# A nanobody against a bacterial toxin-antitoxin translational repressor

The surface covered by this nanobody combined an exposed β-strand edge with helices rich in leucine, lysine and arginine. It belonged to the cytotoxic translational repressor of a bacterial toxin-antitoxin stability system.

Target sequence: MNYEIVLKKKVLKNLRKLPLWVQKKVALLLKDLKEKGPEQPKWQNYSKLSQTKYHCHLGTSWVACWHHQQNRLTIEVYYVGSREKAPY

Starting nanobody: EVQLLESGGGEVQPGGSLRLSCAASGFTYSTIASSWYRQAPGKQREWVSTINEDGSTNYAESVKGRFTISRDNAKNTLYLQMSSLRAEDTAVYYCARYVYRRKGSYYLVHTVWGQGTLVTVKP

Folding the sequences together gives this model.
């Protein structure tokens, strides 16, 4: 099953500014989200933040957060950035 | 839709060289970065090298000095020149392109992967 991954302009801008090694982890996460959906238990510190919101760590200082409504094929990545500024 | 096709894999002796190619088609997307990854049997896919939109490059420590990533924008093709090959370099090599396009108030973002090309370094 293939999910469609979307993000808003601000998130895309932030993603392009991340250190290269973080960007490569994001690329792998996007592949897993597209192919396997919103639940990613093998990713570092993965957890559900709510019924529809999820996160994982991209190393020690960086996180990704995504949103998925049940029975939808769209996943919105709404944050990629420092753990300190994460919106949870 | 962007599609990627790798070629150039094969069998080679230790110390030998190969040049991998990755042709892209379906050209309506913007590219953030282009990369090579590899996956040995029974192992996780690992990053090898990246070339960014601005042309800057980076390499995994295990391949620095031996592998060179490059691109030809006119041919929409990514390359990996591999030299001083070792048994540990045996893997299926995948190209990946990190792309986006606008979709309404959102950007649709994904990584496009090729099907892979096998590199075998014989003992």
């Amino acid at each position: 099953m293939n999910y469609e991954i979307v993000l808003k302009k601000k998130v895309l801008k932030n993603l392009r500014k991340l250190p290269l090694w973080v960007q490569k982890k994001v690329a792998l996460l996007l592949k897993d989200l597209k192919e396997k959906g919103p639940e990613q238990p093998k990713w570092q510190n993965y957890s559900k933040l709510s019924q529809t919101k999820y996160h994982c760590h991209l190393g020690t200082s960086w996180v990704a957060c995504w949103h998925h409504q049940q029975n939808r094929l769209t996943i919105e990545v709404y944050y990629v950035g420092s753990r300190e500024k994460a919106p949870y | 839709e962007v599609q990627l096709l790798e070629s150039g894999g094969g069998e080679v002796q230790p110390g030998g060289s190969l040049r991998l190619s990755c042709a892209a088609s379906g050209f309506t997307y913007s590219t953030i970065a282009s990369s090579w990854y590899r996956q040995a049997p029974g192992k996780q896919r690992e990053w090898v090298s990246t070339i960014n939109e601005d042309g800057s490059t980076n390499y995994a420590e295990s391949v620095k000095g031996r592998f060179t990533i490059s691109r030809d924008n006119a041919k929409n093709t990514l390359y990996l020149q591999m030299s001083s090959l070792r048994a540990e370099d045996t893997a299926v090599y995948y190209c990946a392109r990190y792309v986006y396009r606008r979709k309404g108030s959102y950007y649709l973002v994904h990584t496009v992967w090729g099907q892979g090309t096998l590199v075998t370094v014989k003992p």

Residues are numbered sequentially along each chain and belong to the nanobody unless marked as the target's. Initially, CDR3 paired with the strand at target I5 and L7, CDR2 met target R16 and L20, and framework aromatics lay against target K24, L28 and K31.

All structures and binding outcomes here were computed, not measured. Each variant was built from and compared with the current lead, initially the starting nanobody.

## N58D and H110K

Together, N58D in CDR2 and H110K in CDR3 were predicted to be advantageous, and both were kept. Position 58 still rested on target L20, now joined by N52, while position 110 lost a faint contact with target K34. These small changes did not clearly explain the gain.

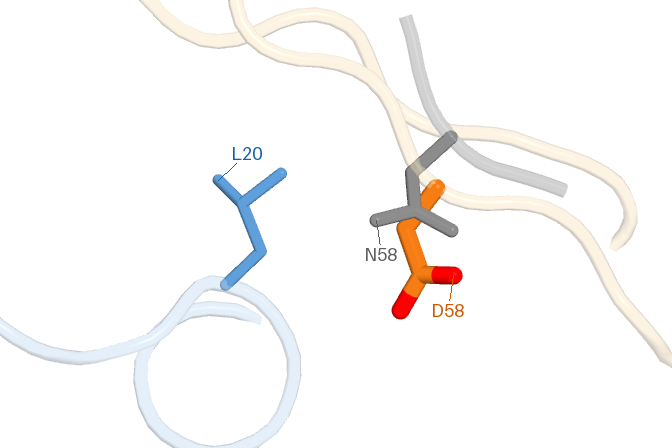
N58D beside target L20, with the old side chain gray, the new one orange and target residues blue. Each close-up shows one of several predicted models, with close polar atoms joined by dashes; some don't hold up in repeat predictions, and the text doesn't count them.

## K103R and V109G

The CDR3 swaps K103R and V109G were strongly disfavored by the calculation, which found no reliable binding arrangement. V109 had hydrogen-bonded to the backbone of target I5 and nestled against target I5, L7 and L30. Glycine plausibly emptied that site and loosened the strand, whereas arginine conserved the charge facing target E4, but neither swap was isolated.

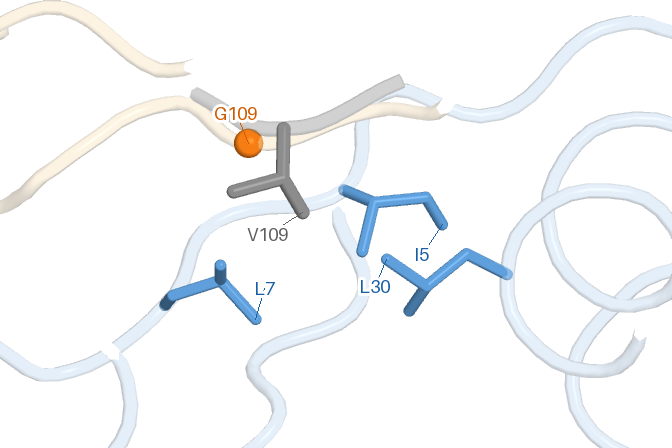
V109G with target I5, L7 and L30.

## E53S and L108T

With E53S in CDR2 and L108T in CDR3, predicted binding was reduced. Serine gave up the salt bridge to target R16, while T108 touched target V6 as well as E4. The nanobody also shifted, separating W47 from target K24, so the cost may have been distributed.

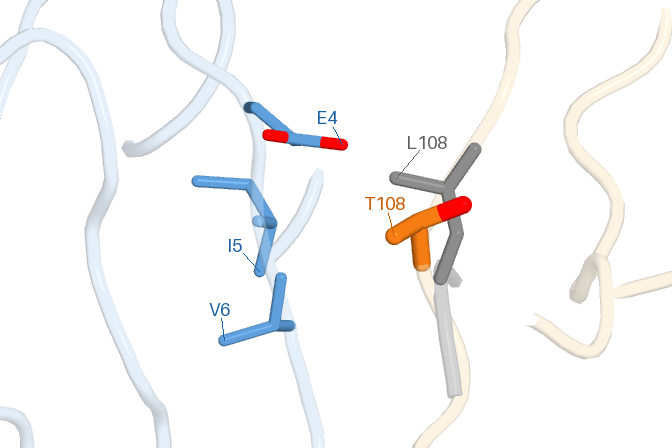
L108T with target E4, I5 and V6.

## Y98M and V109Y

Pairing Y98M with V109Y in CDR3 was predicted to be severely damaging, and no dependable complex emerged. Both original residues had touched target L30, with Y98 also reaching target L15 and V26. Reshaping both may have spoiled their shared hydrophobic fit.

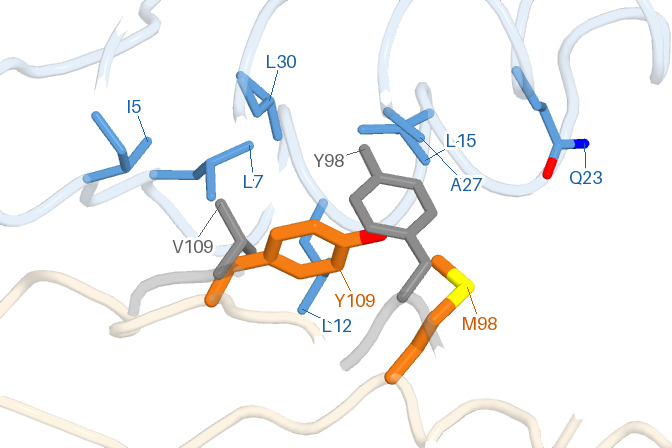
V109Y and Y98M near target I5, L7, L15 and L30.

## S56F, K103R and Y106R

The variant carrying S56F, K103R and Y106R was more likely to bind, by the model, and became the current lead. In CDR3, R106 retained tyrosine's contacts and added a salt bridge to target E76, despite the nearby positive charge of target K8. R103 preserved the bridge to target E4, and F56 in CDR2 only grazed target L20. No single swap could be credited.

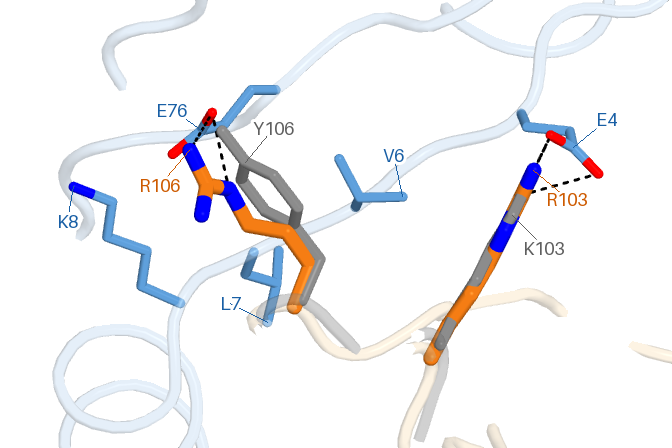
Y106R and K103R near target E4, K8 and E76.

## Y100N

On its own, Y100N in CDR3 was predicted to be highly deleterious. The ring had lain against target L12, and without it the nanobody could not be placed reliably. Asparagine was probably too small and polar to cover that leucine.

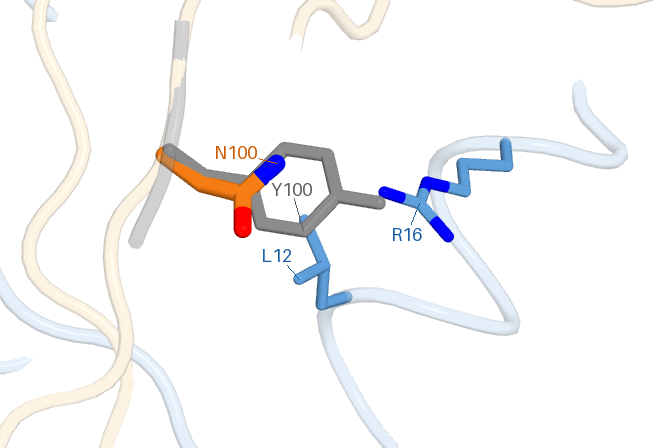
Y100N with target L12 and R16.

## N52P and Y100T

After N52P and Y100T, predicted binding was sharply reduced. Threonine still reached target L12, but proline in CDR2 let go of target L20. E53 also lost its bridge to target R16, and Y98 left target L15 and L30, suggesting a disturbance across both loops.

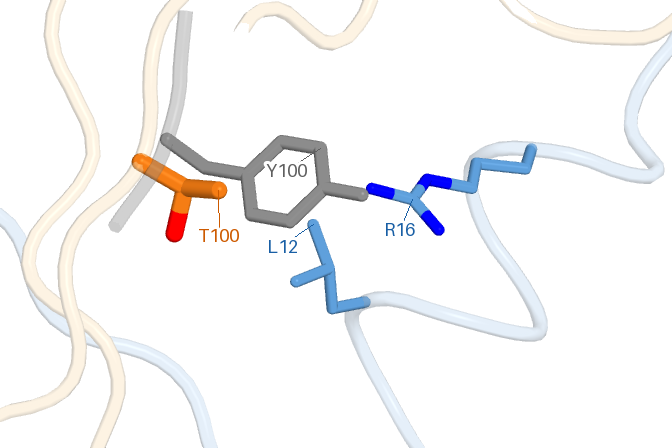
Y100T with target L12 and R16.

## Y107L

The CDR3 swap Y107L was heavily disfavored by the calculation. Leucine kept the backbone hydrogen bond to target L7 and still met target K9 and L12, so lost contacts did not explain the result. A flat ring may have suited this surface better than a branched chain.

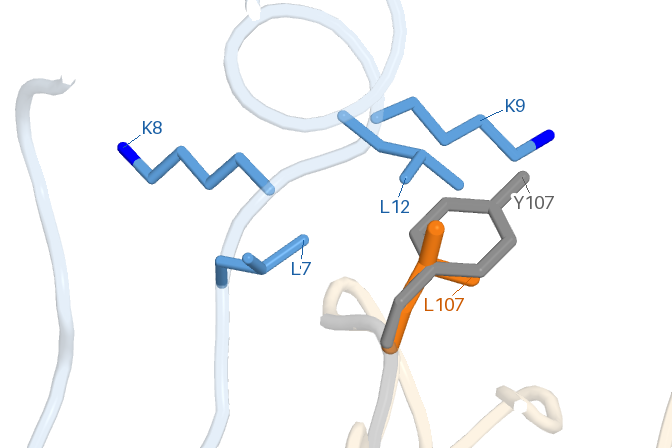
Y107L with target L7, K8, K9 and L12.

## I32H, F56M and Y98F

The combination of I32H, F56M and Y98F was predicted to be neutral and was not kept. H32 in CDR1 added a hydrogen bond to target Q23, and D54 gained a salt bridge to target R16. F98 held target L15 and L30 but released target V26 and A27, while M56 stayed peripheral. Gains and losses may have cancelled.

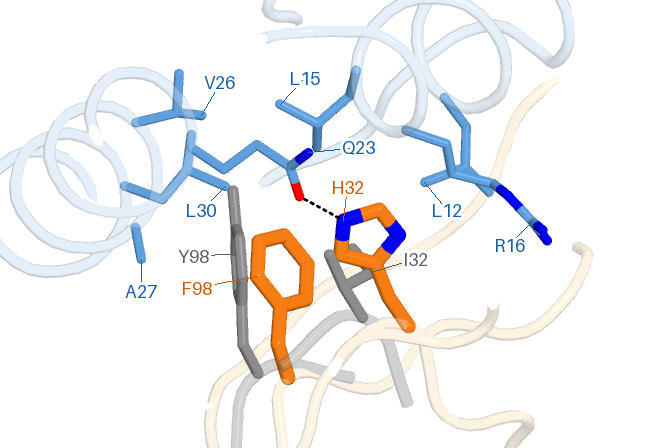
Y98F and I32H near target L15, R16, Q23 and L30.

## F56E and R106Y

F56E and R106Y left predicted binding essentially unchanged, and the current lead stood. Position 56 still only brushed target L20. Tyrosine covered the same residues as arginine without the salt bridge to target E76, suggesting that this bridge was dispensable.

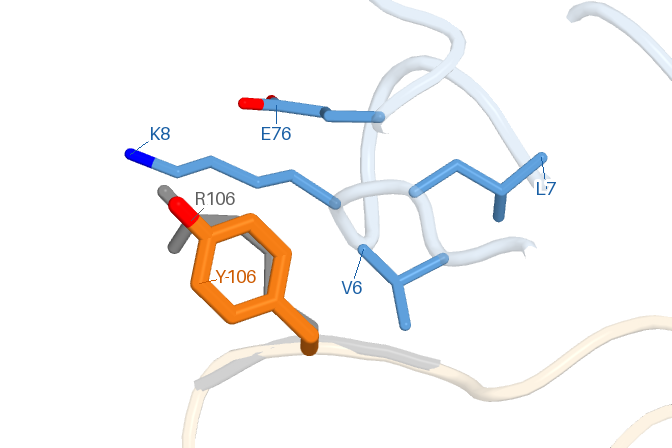
R106Y with target V6, L7, K8 and E76.

## R103H and V109L

With R103H and V109L, the nanobody was less likely to bind, by the model. Histidine, shorter and mostly uncharged, lost the salt bridge to target E4, while leucine retained valine's contacts. Either the missing charge or the added bulk could have been responsible.

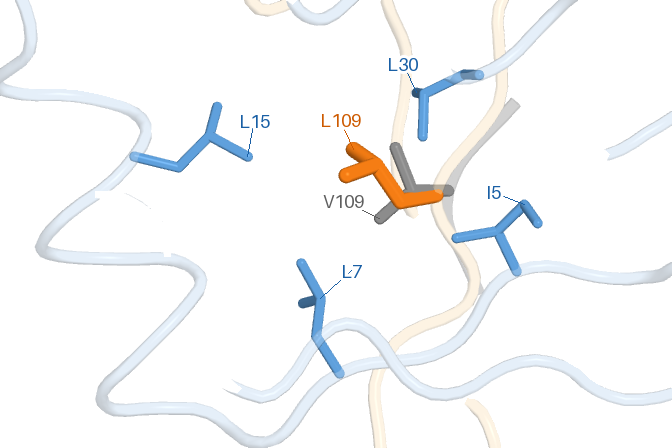
V109L with target I5, L7, L15 and L30.

## Y107F

Y107F was predicted to be tolerated, without displacing the current lead. Phenylalanine preserved the backbone bond to target L7 and the packing against target K9 and L12. Set beside the leucine variant, this implied that the ring mattered more than its hydroxyl.

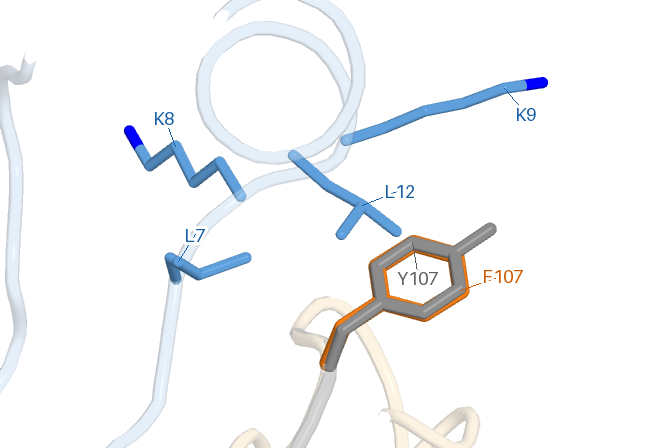
Y107F with target L7, K8, K9 and L12.

## V109Y

Taken alone, V109Y was predicted to be damaging. Tyrosine maintained the strand pairing with target I5, but Y98 lost its hold on target L15 and L30. The larger side chain probably crowded its neighbor on their shared patch.

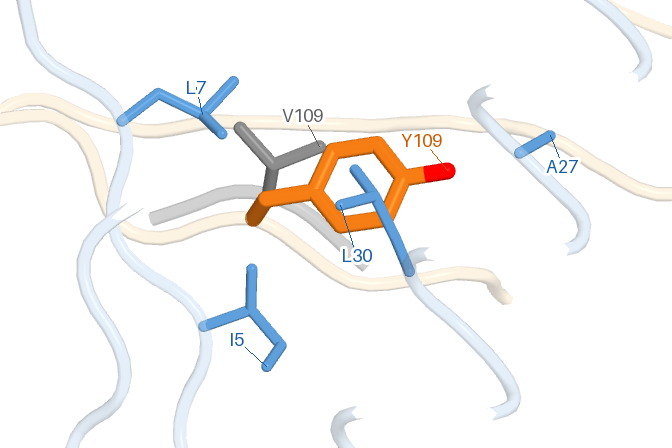
V109Y with target I5, L7, A27 and L30.

## Y107A

Y107A greatly reduced predicted binding and left no credible model of the complex. Alanine could in principle still pair with the backbone of target L7, but its methyl group presumably could not replace a ring spanning target K9 and L12.

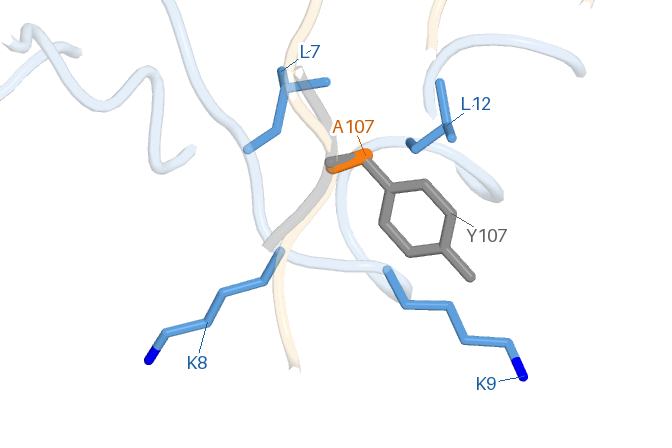
Y107A with target L7, K8, K9 and L12.

## T50L, R106Y and T111F

The variant combining T50L, R106Y and T111F was far less likely to bind, by the model. L50 in CDR2 made fuller contact with target L20, and Y106 exchanged the salt bridge to target E76 for a hydrogen bond. F111 in CDR3 lost threonine's light touch on target A27. Since R106Y had been tolerated alongside F56E, bulk at 50 or 111 was the likelier cause.

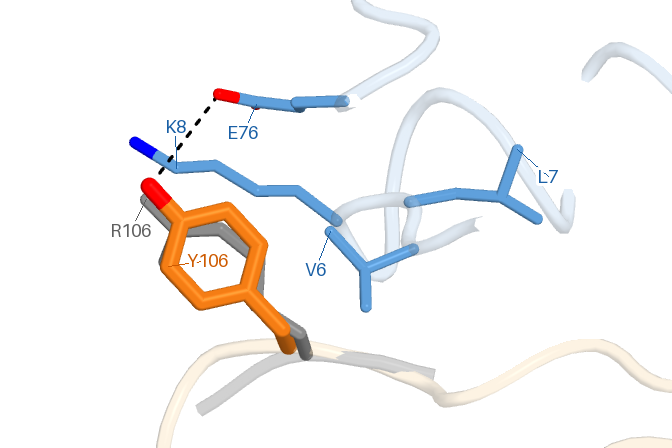
R106Y with target V6, L7, K8 and E76.

## Y100D, R103E and V109I

Together, Y100D, R103E and V109I were predicted to be strongly deleterious, and the nanobody's placement became uncertain. In the earlier arrangement, aspartate would have faced hydrophobic target L12, and glutamate would have repelled target E4. Both seemed harsher than the conservative V109I, though the effects were not separated.

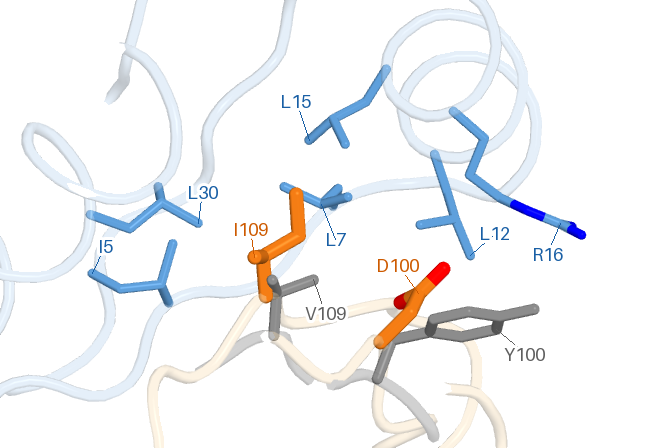
V109I and Y100D laid onto the earlier design's pose, near target L7, L12, R16 and L30.

## Y98L

The single swap Y98L was predicted to be highly beneficial and entered the current lead. Tyrosine had pressed against target L15, V26, A27 and L30, whereas leucine only skimmed target L15, Q23 and L30. The contacts did not explain the gain. Possibly a compact, branched side chain let the surrounding interface settle with less strain.

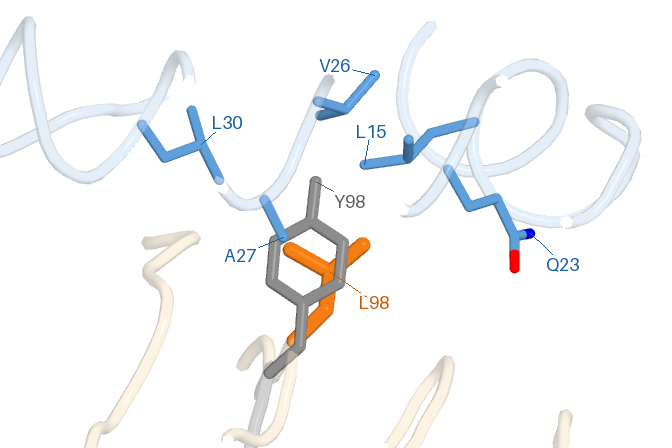
Y98L with target L15, Q23, V26, A27 and L30.

## R103N and Y107V

R103N with Y107V was disfavored by the calculation. Asparagine forfeited the salt bridge to target E4. Valine kept the backbone bond to target L7, but neighboring R106 drew away from target L7 and K8. Losing the charge and the ring may both have contributed.

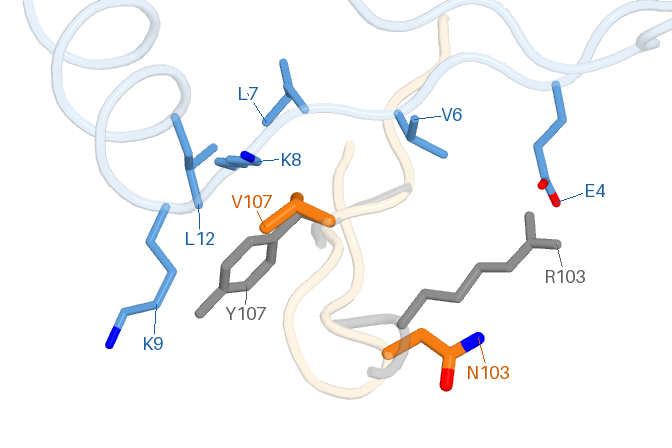
Y107V and R103N near target E4, L7, K9 and L12.

## N52L and Y100N

With N52L and Y100N, predicted binding was greatly reduced, and no trustworthy arrangement was found. N52 had touched target L20, and Y100 had covered target L12 and R16. Y100N alone had been similarly costly, so the effect of N52L remained unknown.

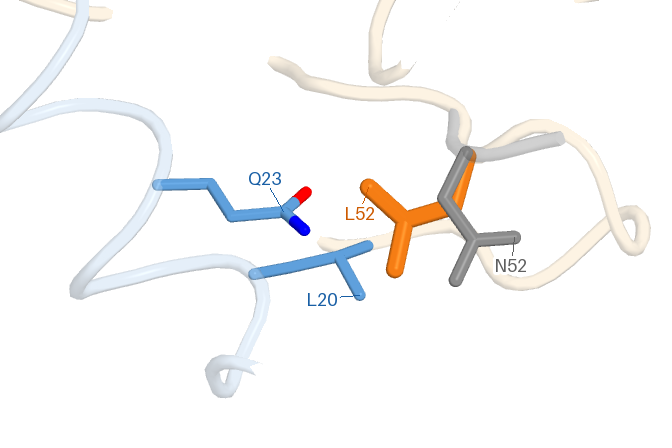
N52L laid onto the earlier design's pose, near target L20 and Q23.

## The final design and the target's preferences

The best design carried N58D, H110K, S56F, K103R, Y106R and Y98L. Its predicted binding was greatly improved over the start, and its interface was modelled with confidence.

Final nanobody: EVQLLESGGGEVQPGGSLRLSCAASGFTYSTIASSWYRQAPGKQREWVSTINEDGFTDYAESVKGRFTISRDNAKNTLYLQMSSLRAEDTAVYYCARLVYRRRGSRYLVKTVWGQGTLVTVKP

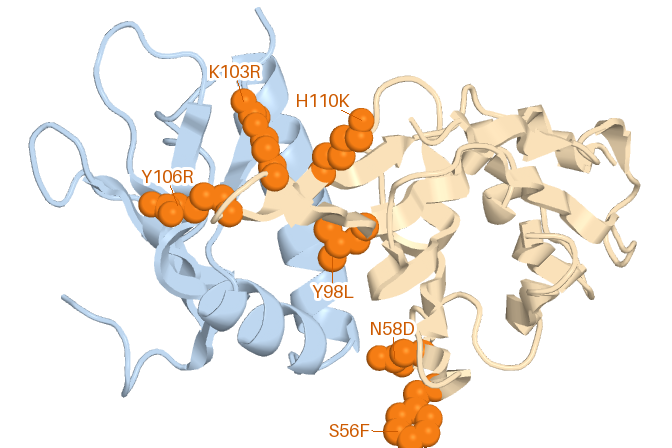
The whole final complex, with the target pale blue, the nanobody pale orange and side chains differing from the start as orange spheres.

The predictions favored a CDR3 strand pairing with target L7 and I5 through positions 107 and 109, with an aromatic ring at 107 and valine at 109. They preferred tyrosine at 100 over target L12, and leucine at 98 near target L15 and L30.

Around that core, the favored designs kept a positive residue at 103 facing target E4 and glutamate at 53 facing target R16, although neither was tested alone. Positions 56 and 106 appeared more permissive. Framework Y37, W47 and W113, never varied, covered target K24, L28 and K31.

The calculations argued against small polar residues at 100, aliphatic residues at 107 and tyrosine at 109, and less directly against glycine at 109 or added bulk at 50 and 111 together. Extra contacts alone were a poor guide to predicted binding.